Researcher: The target is ribosome-binding factor A from Candidatus Mycoplasma haemohominis, possibly just one domain: MFYESIEAKRHVKKLHNLLLKSFHEDLEDPLFKRITINHLRLNRTKTIATVYLDLGSIKDTKRKNLVLKKINKLNNLFRNSLSSSLDKYRIPFFRFEEDKVFAKGQKVEQLINLDLSNGEGN

The starting binder is a nanobody, numbered sequentially along its chain: EVQLQASGGGLVQPGGSLRLSCAASGITVRDYYMSWYRQAPGKQREVVATIIDEDLKPYQDSVEGRFTISRDMAKNTVYLQMNSLKPEDTAVYFCNADGEDPDDPAYWGQGTQVTVSS

Predicted structure:
């Protein structure tokens, strides 16, 4: 198994930082300021970023789904916000999901082998 | 062998419409992220639209509201309906299949030329 290239990791790190900044600066609803980004992954062509959110501040599942639906509709807001700062890297489309492994970690005390920490969780 | 065959390009006047088709063989379009890209002369290839799932089909800002990406599972074909075409839409259009896992291969079709000119 090979790790992602250094450039792919830099791309992910930059997307993560810029997207978190956009959450703080570009969204009006205070609820969105309580949402954090646990990690994200790019597909091979770097056109889709799957963004795993910590929605632990939202207890109600119906409310979580509403928030996700709203965030996913804001793709072009995020893409436009990142465009001036993401100089050489492609700006992907975003797929926002709840990080369900994180959300269920309290119920399932599975230990993921630490040697696979480079984004290859179960 | 995987093949993605793009067709439907042509010459059209501003305000016109075209429908691009991408017939796939060797893969099932349901199992991949299916996208349309375009490349204008002297520019880098850029993504135009993607089917991530049934409820998430994002578009590049410049084409949103004018272009519609869709797929027909029975024909294993992806479409790009292009309405209200503008001269800046002139490009070679490419169909792409990309897996969810970054280790999965990506597949590209041959381009089809779209020219919007009076």
């Amino acid at each position: 198994m090979f790790y992602e290239s250094i450039e792919a990791k830099r791309h992910v790190k930059k997307l993560h930082n810029l997207l978190l900044k956009s959450f703080h600066e570009d969204l009006e609803d205070p609820l969105f300021k309580r949402i954090t980004i646990n990690h994200l992954r790019l597909n091979r062509t770097k056109t889709i970023a799957t963004v795993y959110l910590d929605l632990g501040s939202i207890k109600d599942t119906k409310r979580k789904n509403l928030v996700l639906k709203k965030i996913n509709k804001l793709n072009n807001l995020f893409r436009n916000s990142l465009s001036s700062s993401l100089d050489k890297y492609r700006i992907p489309f975003f797929r926002f999901e709840e990080d369900k492994v994180f959300a269920k970690g309290q119920k399932v005390e599975q230990l993921i082998n630490l040697d696979l920490s480079n984004g290859e969780g179960n | 062998e995987v093949q993605l065959q793009a067709s439907g390009g042509g010459l059209v006047q501003p305000g016109g419409s075209l429908r691009l088709s991408c017939a796939a063989s060797g893969i099932t379009v349901r199992d991949y992220y299916m996208s349309w890209y375009r490349q204008a002369p002297g520019k880098q290839r850029e993504v135009v639209a993607t089917i991530i799932d049934e409820d998430l089909k994002p578009y590049q800002d410049s084409v949103e509201g004018r272009f519609t990406i869709s797929r027909d599972m029975a024909k294993n074909t992806v479409y790009l309906q292009m309405n209200s075409l503008k001269p800046e839409d002139t490009a070679v259009y490419f169909c792409n299949a990309d897996g969810e896992d970054p280790d999965d291969p990506a597949y590209w079709g041959q381009g089809t030329q779209v020219t919007v000119s009076s």

How does it sit?

Modeller: Its CDR1 and CDR2 cover target strand residues Ile48, Phe93 and Arg95, while CDR3 and framework Tyr37 hydrogen-bond to the target loop running from Asn43 to Thr47. All structures and outcomes here come from computation, not measurement.

Researcher: What about p.Asp53Thr, p.Leu56Pro and p.Tyr59Phe in CDR2? Leu56 rests on target Arg95, Asp53 grazes it, and Tyr59 skims target Asn76 and Phe93.

Modeller: Predicted binding is weaker, with no reliable pose. Proline may distort CDR2, but no change is isolated.

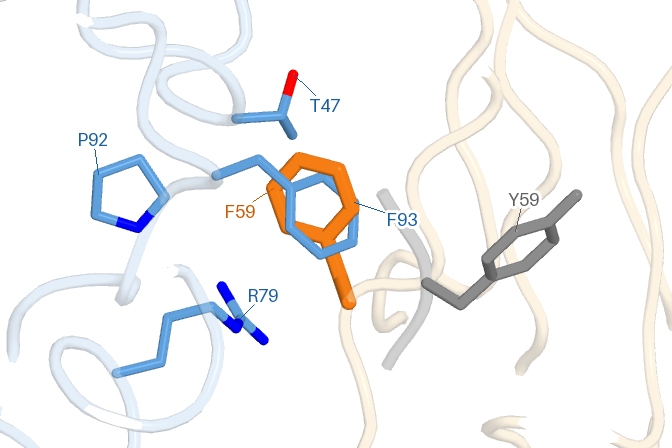
Binder p.Tyr59Phe overlaid near target Pro92 and Phe93, with the old side chain gray, the new orange and target residues blue. Here and below, any dashes link polar atoms that lie close in one sampled model; only those that persist from model to model count as bonds in the text.

Researcher: And p.Asp98Thr, p.Asp103Ser and p.Pro105Asn in CDR3? Asp98 hydrogen-bonds to target Asn43 and Thr45, Asp103's backbone bonds to target Arg44, and Pro105 brushes that arginine.

Modeller: Predicted affinity falls, and the placement is uncertain. Losing acids beside a basic loop could contribute.

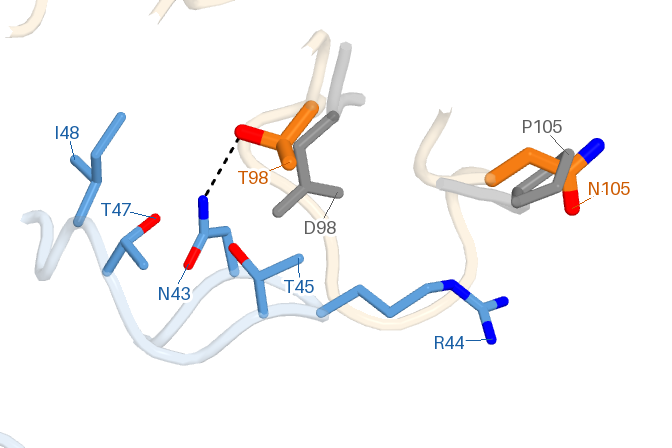
Binder p.Asp98Thr and p.Pro105Asn near target Asn43, Arg44 and Thr45.

Researcher: What does p.Asp98Glu do alone, lengthening that partner of target Asn43 and Thr45?

Modeller: Predicted binding holds level. The charge survives, though the pose is too doubtful to assign contacts.

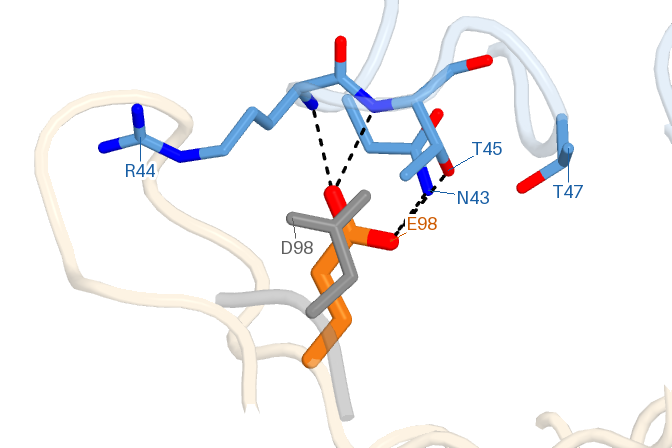
Binder p.Asp98Glu near target Asn43 and Thr45.

Researcher: Take p.Asp98Gly, p.Gly99Asn and p.Ala106Arg. Beside Asp98's bonds, Gly99 grazes target Asn43, and Ala106 skims target Arg44 and Thr45.

Modeller: This mutant is less likely to bind, by the model, and has no dependable pose. Glycine removes the carboxylate, and arginine might repel target Arg44.

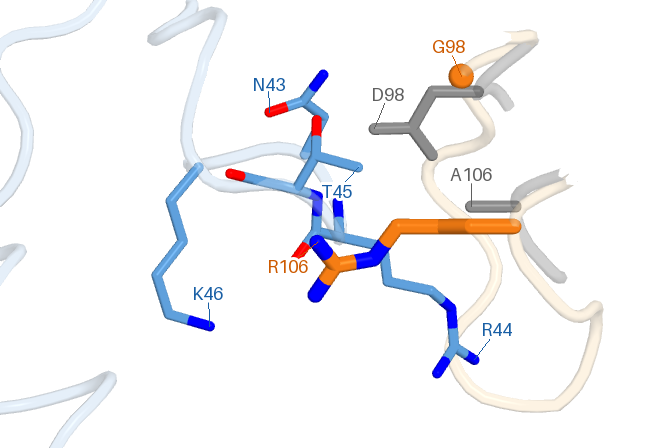
Binder p.Asp98Gly and p.Ala106Arg overlaid near target Arg44 and Thr45.

Researcher: How about p.Asp104Asn, where the backbone bonds to target Arg44?

Modeller: Predicted affinity is about unchanged. That bond fades, as does binder Leu56's packing on target Arg95, so neither seems essential here.

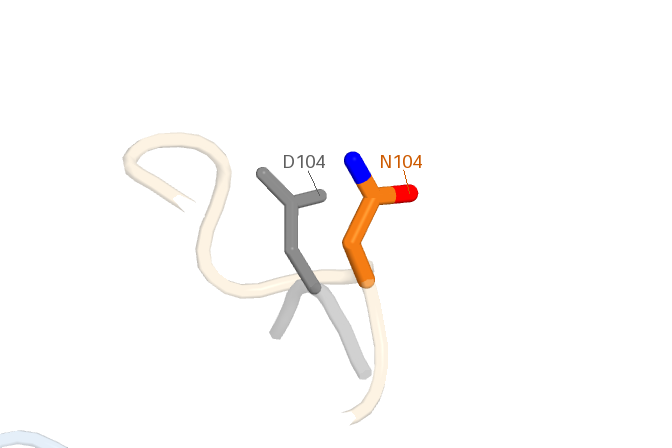
Binder p.Asp104Asn in overlay, with no target residue close enough to draw.

Researcher: Consider p.Tyr59Leu, p.Asn96Thr and p.Pro102Trp. Tyr59 skims target Asn76 and Phe93, Asn96 brushes target Thr45, and Pro102's backbone bonds to target Arg44.

Modeller: The modelled interface neither gains nor loses much. Without a trustworthy pose, the reason is unclear.

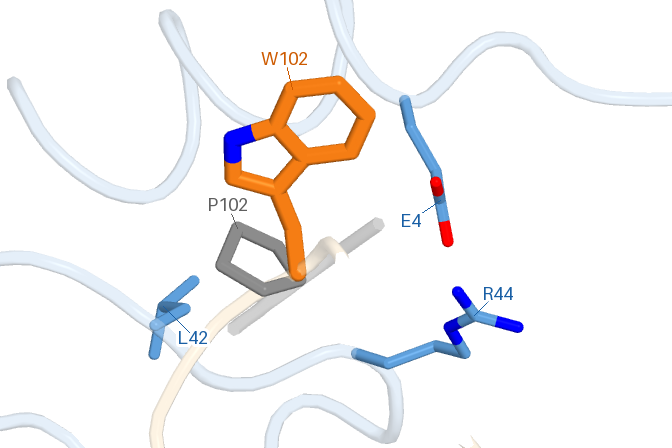
Binder p.Pro102Trp near target Glu4, Leu42 and Arg44.

Researcher: And p.Asp53Thr alone, at that light contact with target Arg95?

Modeller: Predicted binding is stronger, and this becomes the working design. Threonine also just grazes Arg95, so contacts don't explain the gain. The earlier CDR2 loss probably involved the accompanying changes.

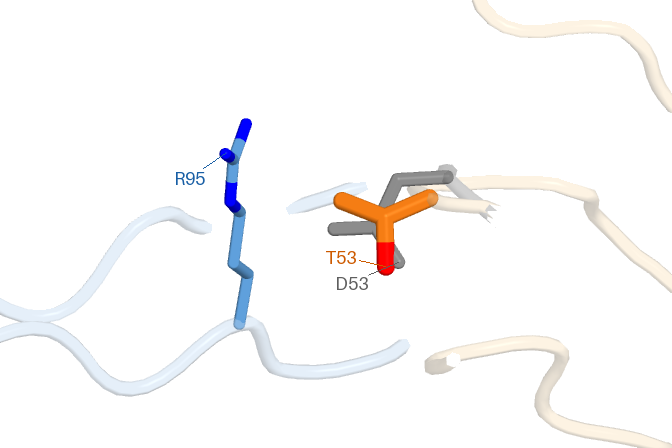
Binder p.Asp53Thr beside target Arg95.

Researcher: Now p.Asp98Glu, p.Glu100Pro and p.Pro102Tyr. Asp98 holds target Asn43 and Thr45. Glu100 has a salt bridge to target Arg95 and a backbone bond to target Arg41, while Pro102's backbone bonds to target Arg44.

Modeller: Predicted affinity rises sharply, and all three enter the working design. The pose shifts. Glu98 keeps aspartate's partners and also reaches the backbone of target Arg44. Pro100 and Tyr102 pair backbone to backbone with target Asn43 and Leu42, respectively. The tyrosine also lies against the target helix at Ser5 and Ala8, hydrogen-bonding to Ser5.

Proline may stiffen CDR3 for this fit. Glutamate alone was neutral earlier, so the gain may depend on the combination.

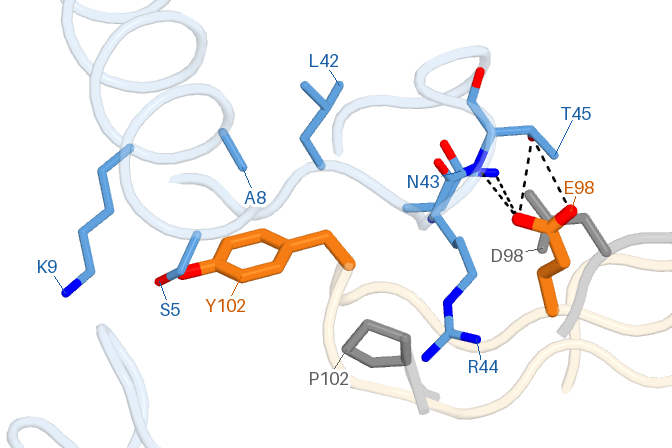
Binder p.Pro102Tyr and p.Asp98Glu near target Ser5, Ala8 and Leu42 through Thr45.

Researcher: What of p.Leu56Tyr, p.Tyr102Asn and p.Pro105Asp? Leu56 now skims target Asn72, Asn75 and Phe94, Tyr102 meets the target helix, and Pro105 brushes target Arg44.

Modeller: The modelled interface deteriorates badly. Tyr56 packs on target Asn75 and Phe93 and bonds to target Asn76, and Asp105 forms a salt bridge with target Arg44. But Asn102 keeps only backbone bonds, and Pro100 loses target Asn43. The new contacts apparently cannot offset the lost helix packing and backbone pairing.

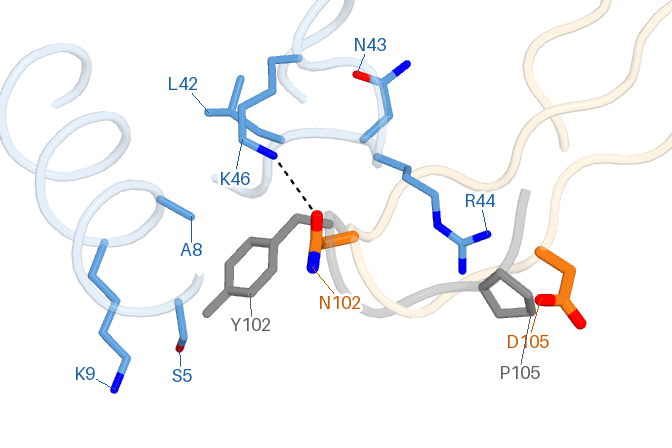
Binder p.Tyr102Asn and p.Pro105Asp near target Ser5, Ala8 and Arg44.

Researcher: And p.Glu98His, replacing the acid bonded to target Asn43, Arg44 and Thr45?

Modeller: Predicted binding is much weaker, with no settled pose. A mostly neutral ring probably cannot accept hydrogen bonds from that loop as the carboxylate does.

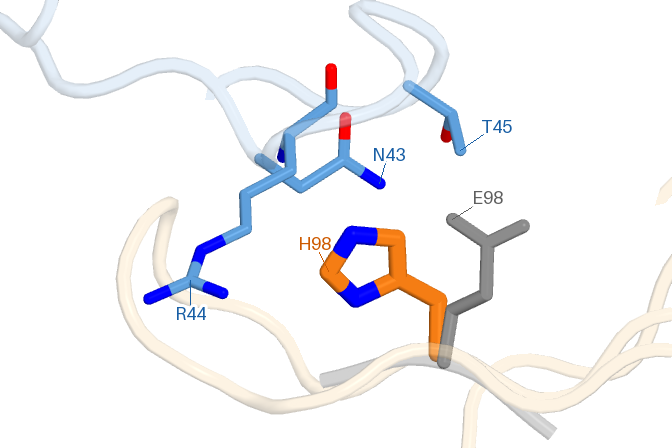
Binder p.Glu98His near target Asn43, Arg44 and Thr45.

Researcher: Take p.Pro100Glu, p.Asp101Gln and p.Tyr102Ile. Pro100 pairs with target Asn43, Asp101 rests on target Arg41, and Tyr102 spans the target's helix and Leu42.

Modeller: Predicted affinity drops steeply, and placement is unreliable. Rigidity, charge and an aromatic ring are altered together, so any could matter.

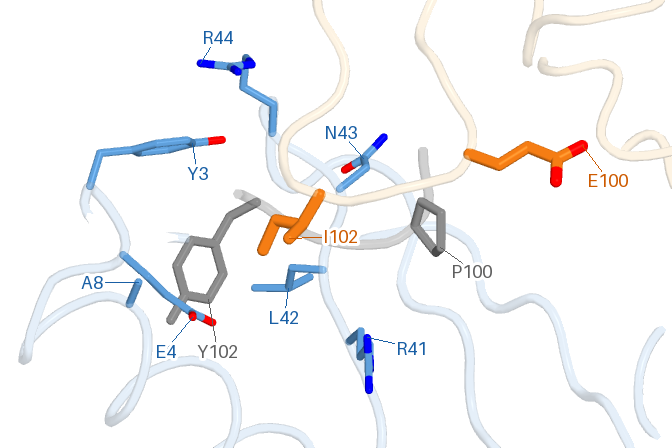
Binder p.Tyr102Ile and p.Pro100Glu near target Ala8, Arg41 and Asn43.

Researcher: How do p.Glu98Gln, p.Tyr102Phe and p.Asp103Pro fare? Glu98 grips the target loop, Tyr102 bonds to target Ser5, and Asp103 grazes target Arg44.

Modeller: The mutant is far less likely to bind, by the model, and its pose is unresolved. Lost charges, the missing hydroxyl or a constrained backbone might be responsible.

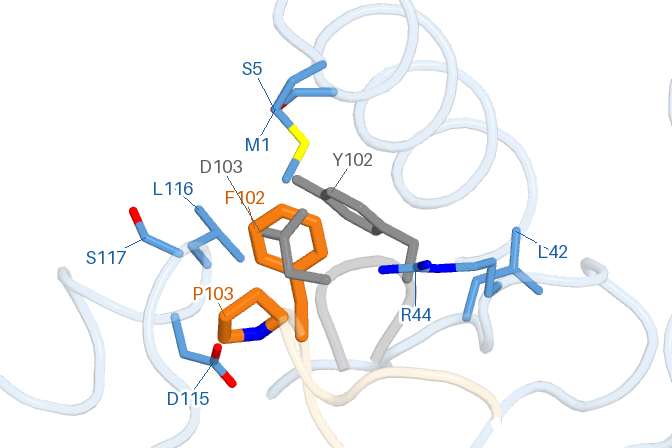
Binder p.Tyr102Phe and p.Asp103Pro overlaid near target Ser5, Leu42 and Arg44.

Researcher: What about p.Asp101Tyr, where aspartate lies against target Arg41?

Modeller: The modelled interface deteriorates severely, leaving no credible pose. Either added bulk or lost charge could explain it.

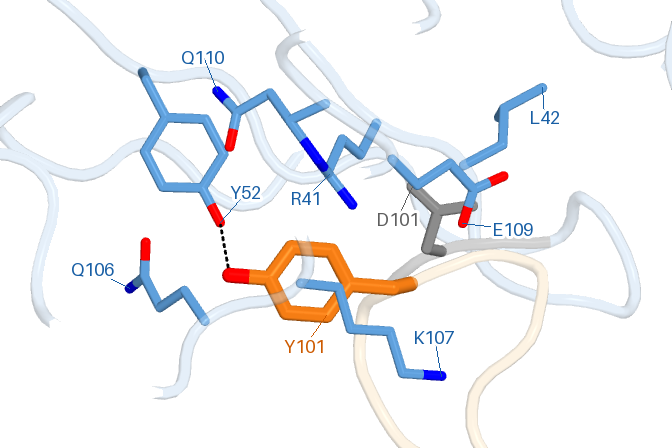
Binder p.Asp101Tyr near target Arg41, Leu42 and Tyr52.

Researcher: And p.Asp101Thr, at the same contact with target Arg41?

Modeller: Again predicted binding is much weaker and the pose uncertain. Threonine is small, so bulk alone is an unlikely explanation. Aspartate probably complements the arginine's charge or shapes CDR3.

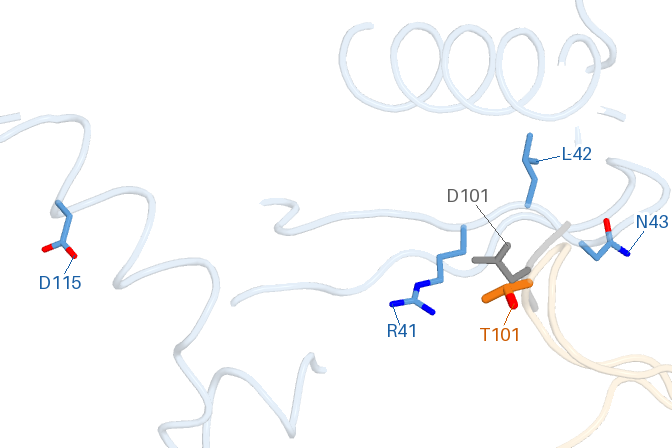
Binder p.Asp101Thr near target Arg41, Leu42 and Asn43.

Researcher: Consider p.Tyr33Asp in CDR1, with p.Ile52Val and p.Asp103Glu. Tyr33 and Ile52 pack on target Ile48 and Arg95. Tyr33 also bonds to target Thr50, Ile52 meets target Phe93, and Asp103 brushes target Arg44.

Modeller: Predicted affinity stays about the same. Asp33 forms a salt bridge with target Arg95 and bonds to target Asn43, Val52 still covers target Ile48 and Phe93, and Glu103 makes little contact. Polar gains may balance reduced packing.

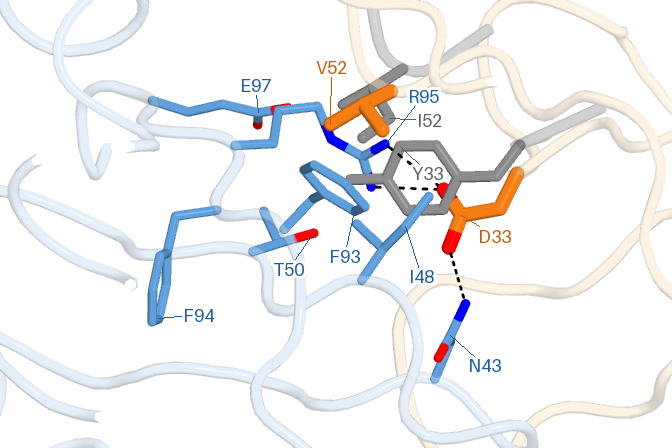
Binder p.Ile52Val and p.Tyr33Asp near target Ile48, Phe93 and Arg95.

Researcher: What does p.Gly99Thr do? That glycine only grazes target Asn43.

Modeller: The modelled interface improves, and the working design takes the change. Threonine's own contact remains slight, and binder Thr53 leaves target Arg95. However, binder Tyr33 bonds to that arginine, Tyr37 packs on target Thr45, and Tyr102 on target Asn43. Replacing flexible glycine may steady CDR3.

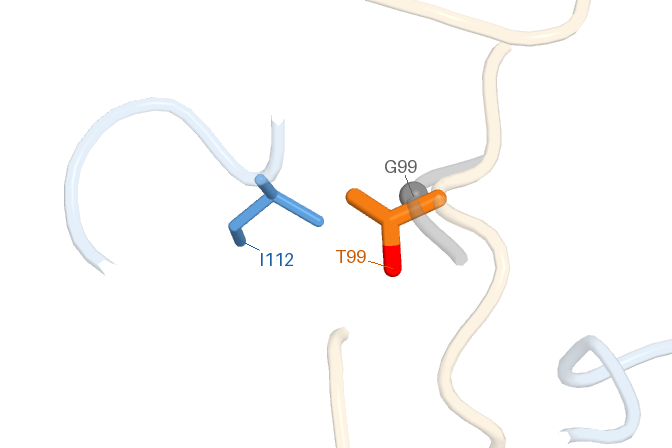
Binder p.Gly99Thr in overlay near target Ile112.

Researcher: And p.Tyr33Phe, p.Tyr59Phe and p.Tyr102Phe? Tyr33 bonds to target Thr50 and Arg95, Tyr59 has no lasting contact, and Tyr102 nestles between the target's helix and loop.

Modeller: Predicted affinity falls a long way, and the pose moves. Phe33 keeps its packing but loses its hydrogen bonds, while Phe59 skims target Phe93. Phe102 leaves the helix for target Arg41 through Asn43 and Ile48. Binder Asp103 gains a salt bridge to target Arg41, but Glu98 loses its bonds to target Arg44 and Thr45. The hydroxyls may help fix the orientation, though none is tested alone.

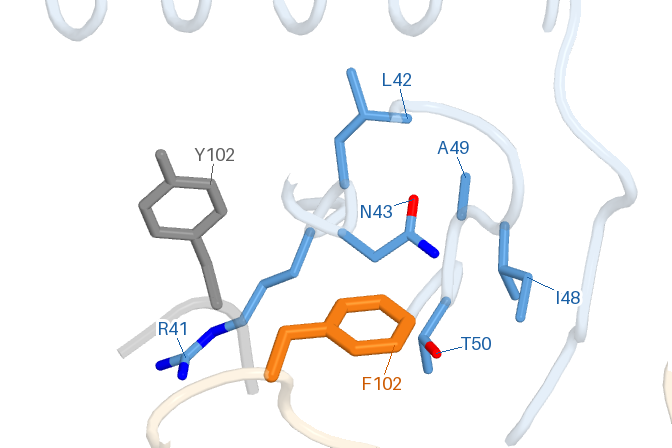
Binder p.Tyr102Phe in overlay near target Arg41, Leu42, Asn43 and Ile48.

Researcher: What about p.Tyr32Gly, at a CDR1 position with no persistent target contact?

Modeller: Predicted binding is far weaker. The backbone of binder residues 30 to 32 now bonds to target Arg95, but Tyr33 loses its bond there and Tyr37 lets go of target Thr45. Tyr32 probably supports CDR1's shape.

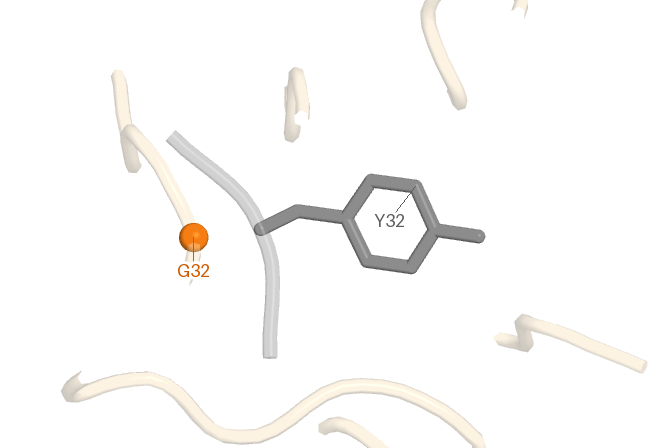
Binder p.Tyr32Gly, with no target residue close enough to draw.

Researcher: Which design comes out best overall?

Modeller: The one carrying p.Asp53Thr, p.Asp98Glu, p.Gly99Thr, p.Glu100Pro and p.Pro102Tyr, with a confidently modelled interface and much stronger predicted binding than the start: EVQLQASGGGLVQPGGSLRLSCAASGITVRDYYMSWYRQAPGKQREVVATIITEDLKPYQDSVEGRFTISRDMAKNTVYLQMNSLKPEDTAVYFCNAETPDYDDPAYWGQGTQVTVSS

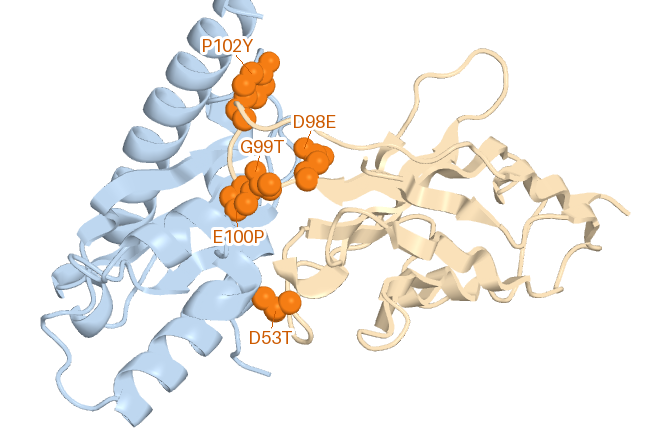
The final complex, with the target pale blue, the binder pale orange and changed side chains as orange spheres.

Researcher: So what does this target want?

Modeller: The predictions favor a CDR3 fitted along target Leu42 through Thr45. That means an acid at binder position 98, Pro100 for backbone pairing, Asp101 near target Arg41, and Tyr102 against the target helix, although 100 and 102 are never changed alone. Threonine is preferred at 53 and 99 despite little direct contact.

On the target's strands, they favor hydrophobic cover of Ile48 and Phe93 from binder Ile52 and Pro58, and a side chain at binder 33 that can bond to target Arg95. Binder Tyr37 supports the hold on target Thr45.

They disfavor removing the acids at 98 or 101, replacing Tyr32 with glycine, stripping the tyrosine hydroxyls together, and trading CDR3's fit for peripheral salt bridges.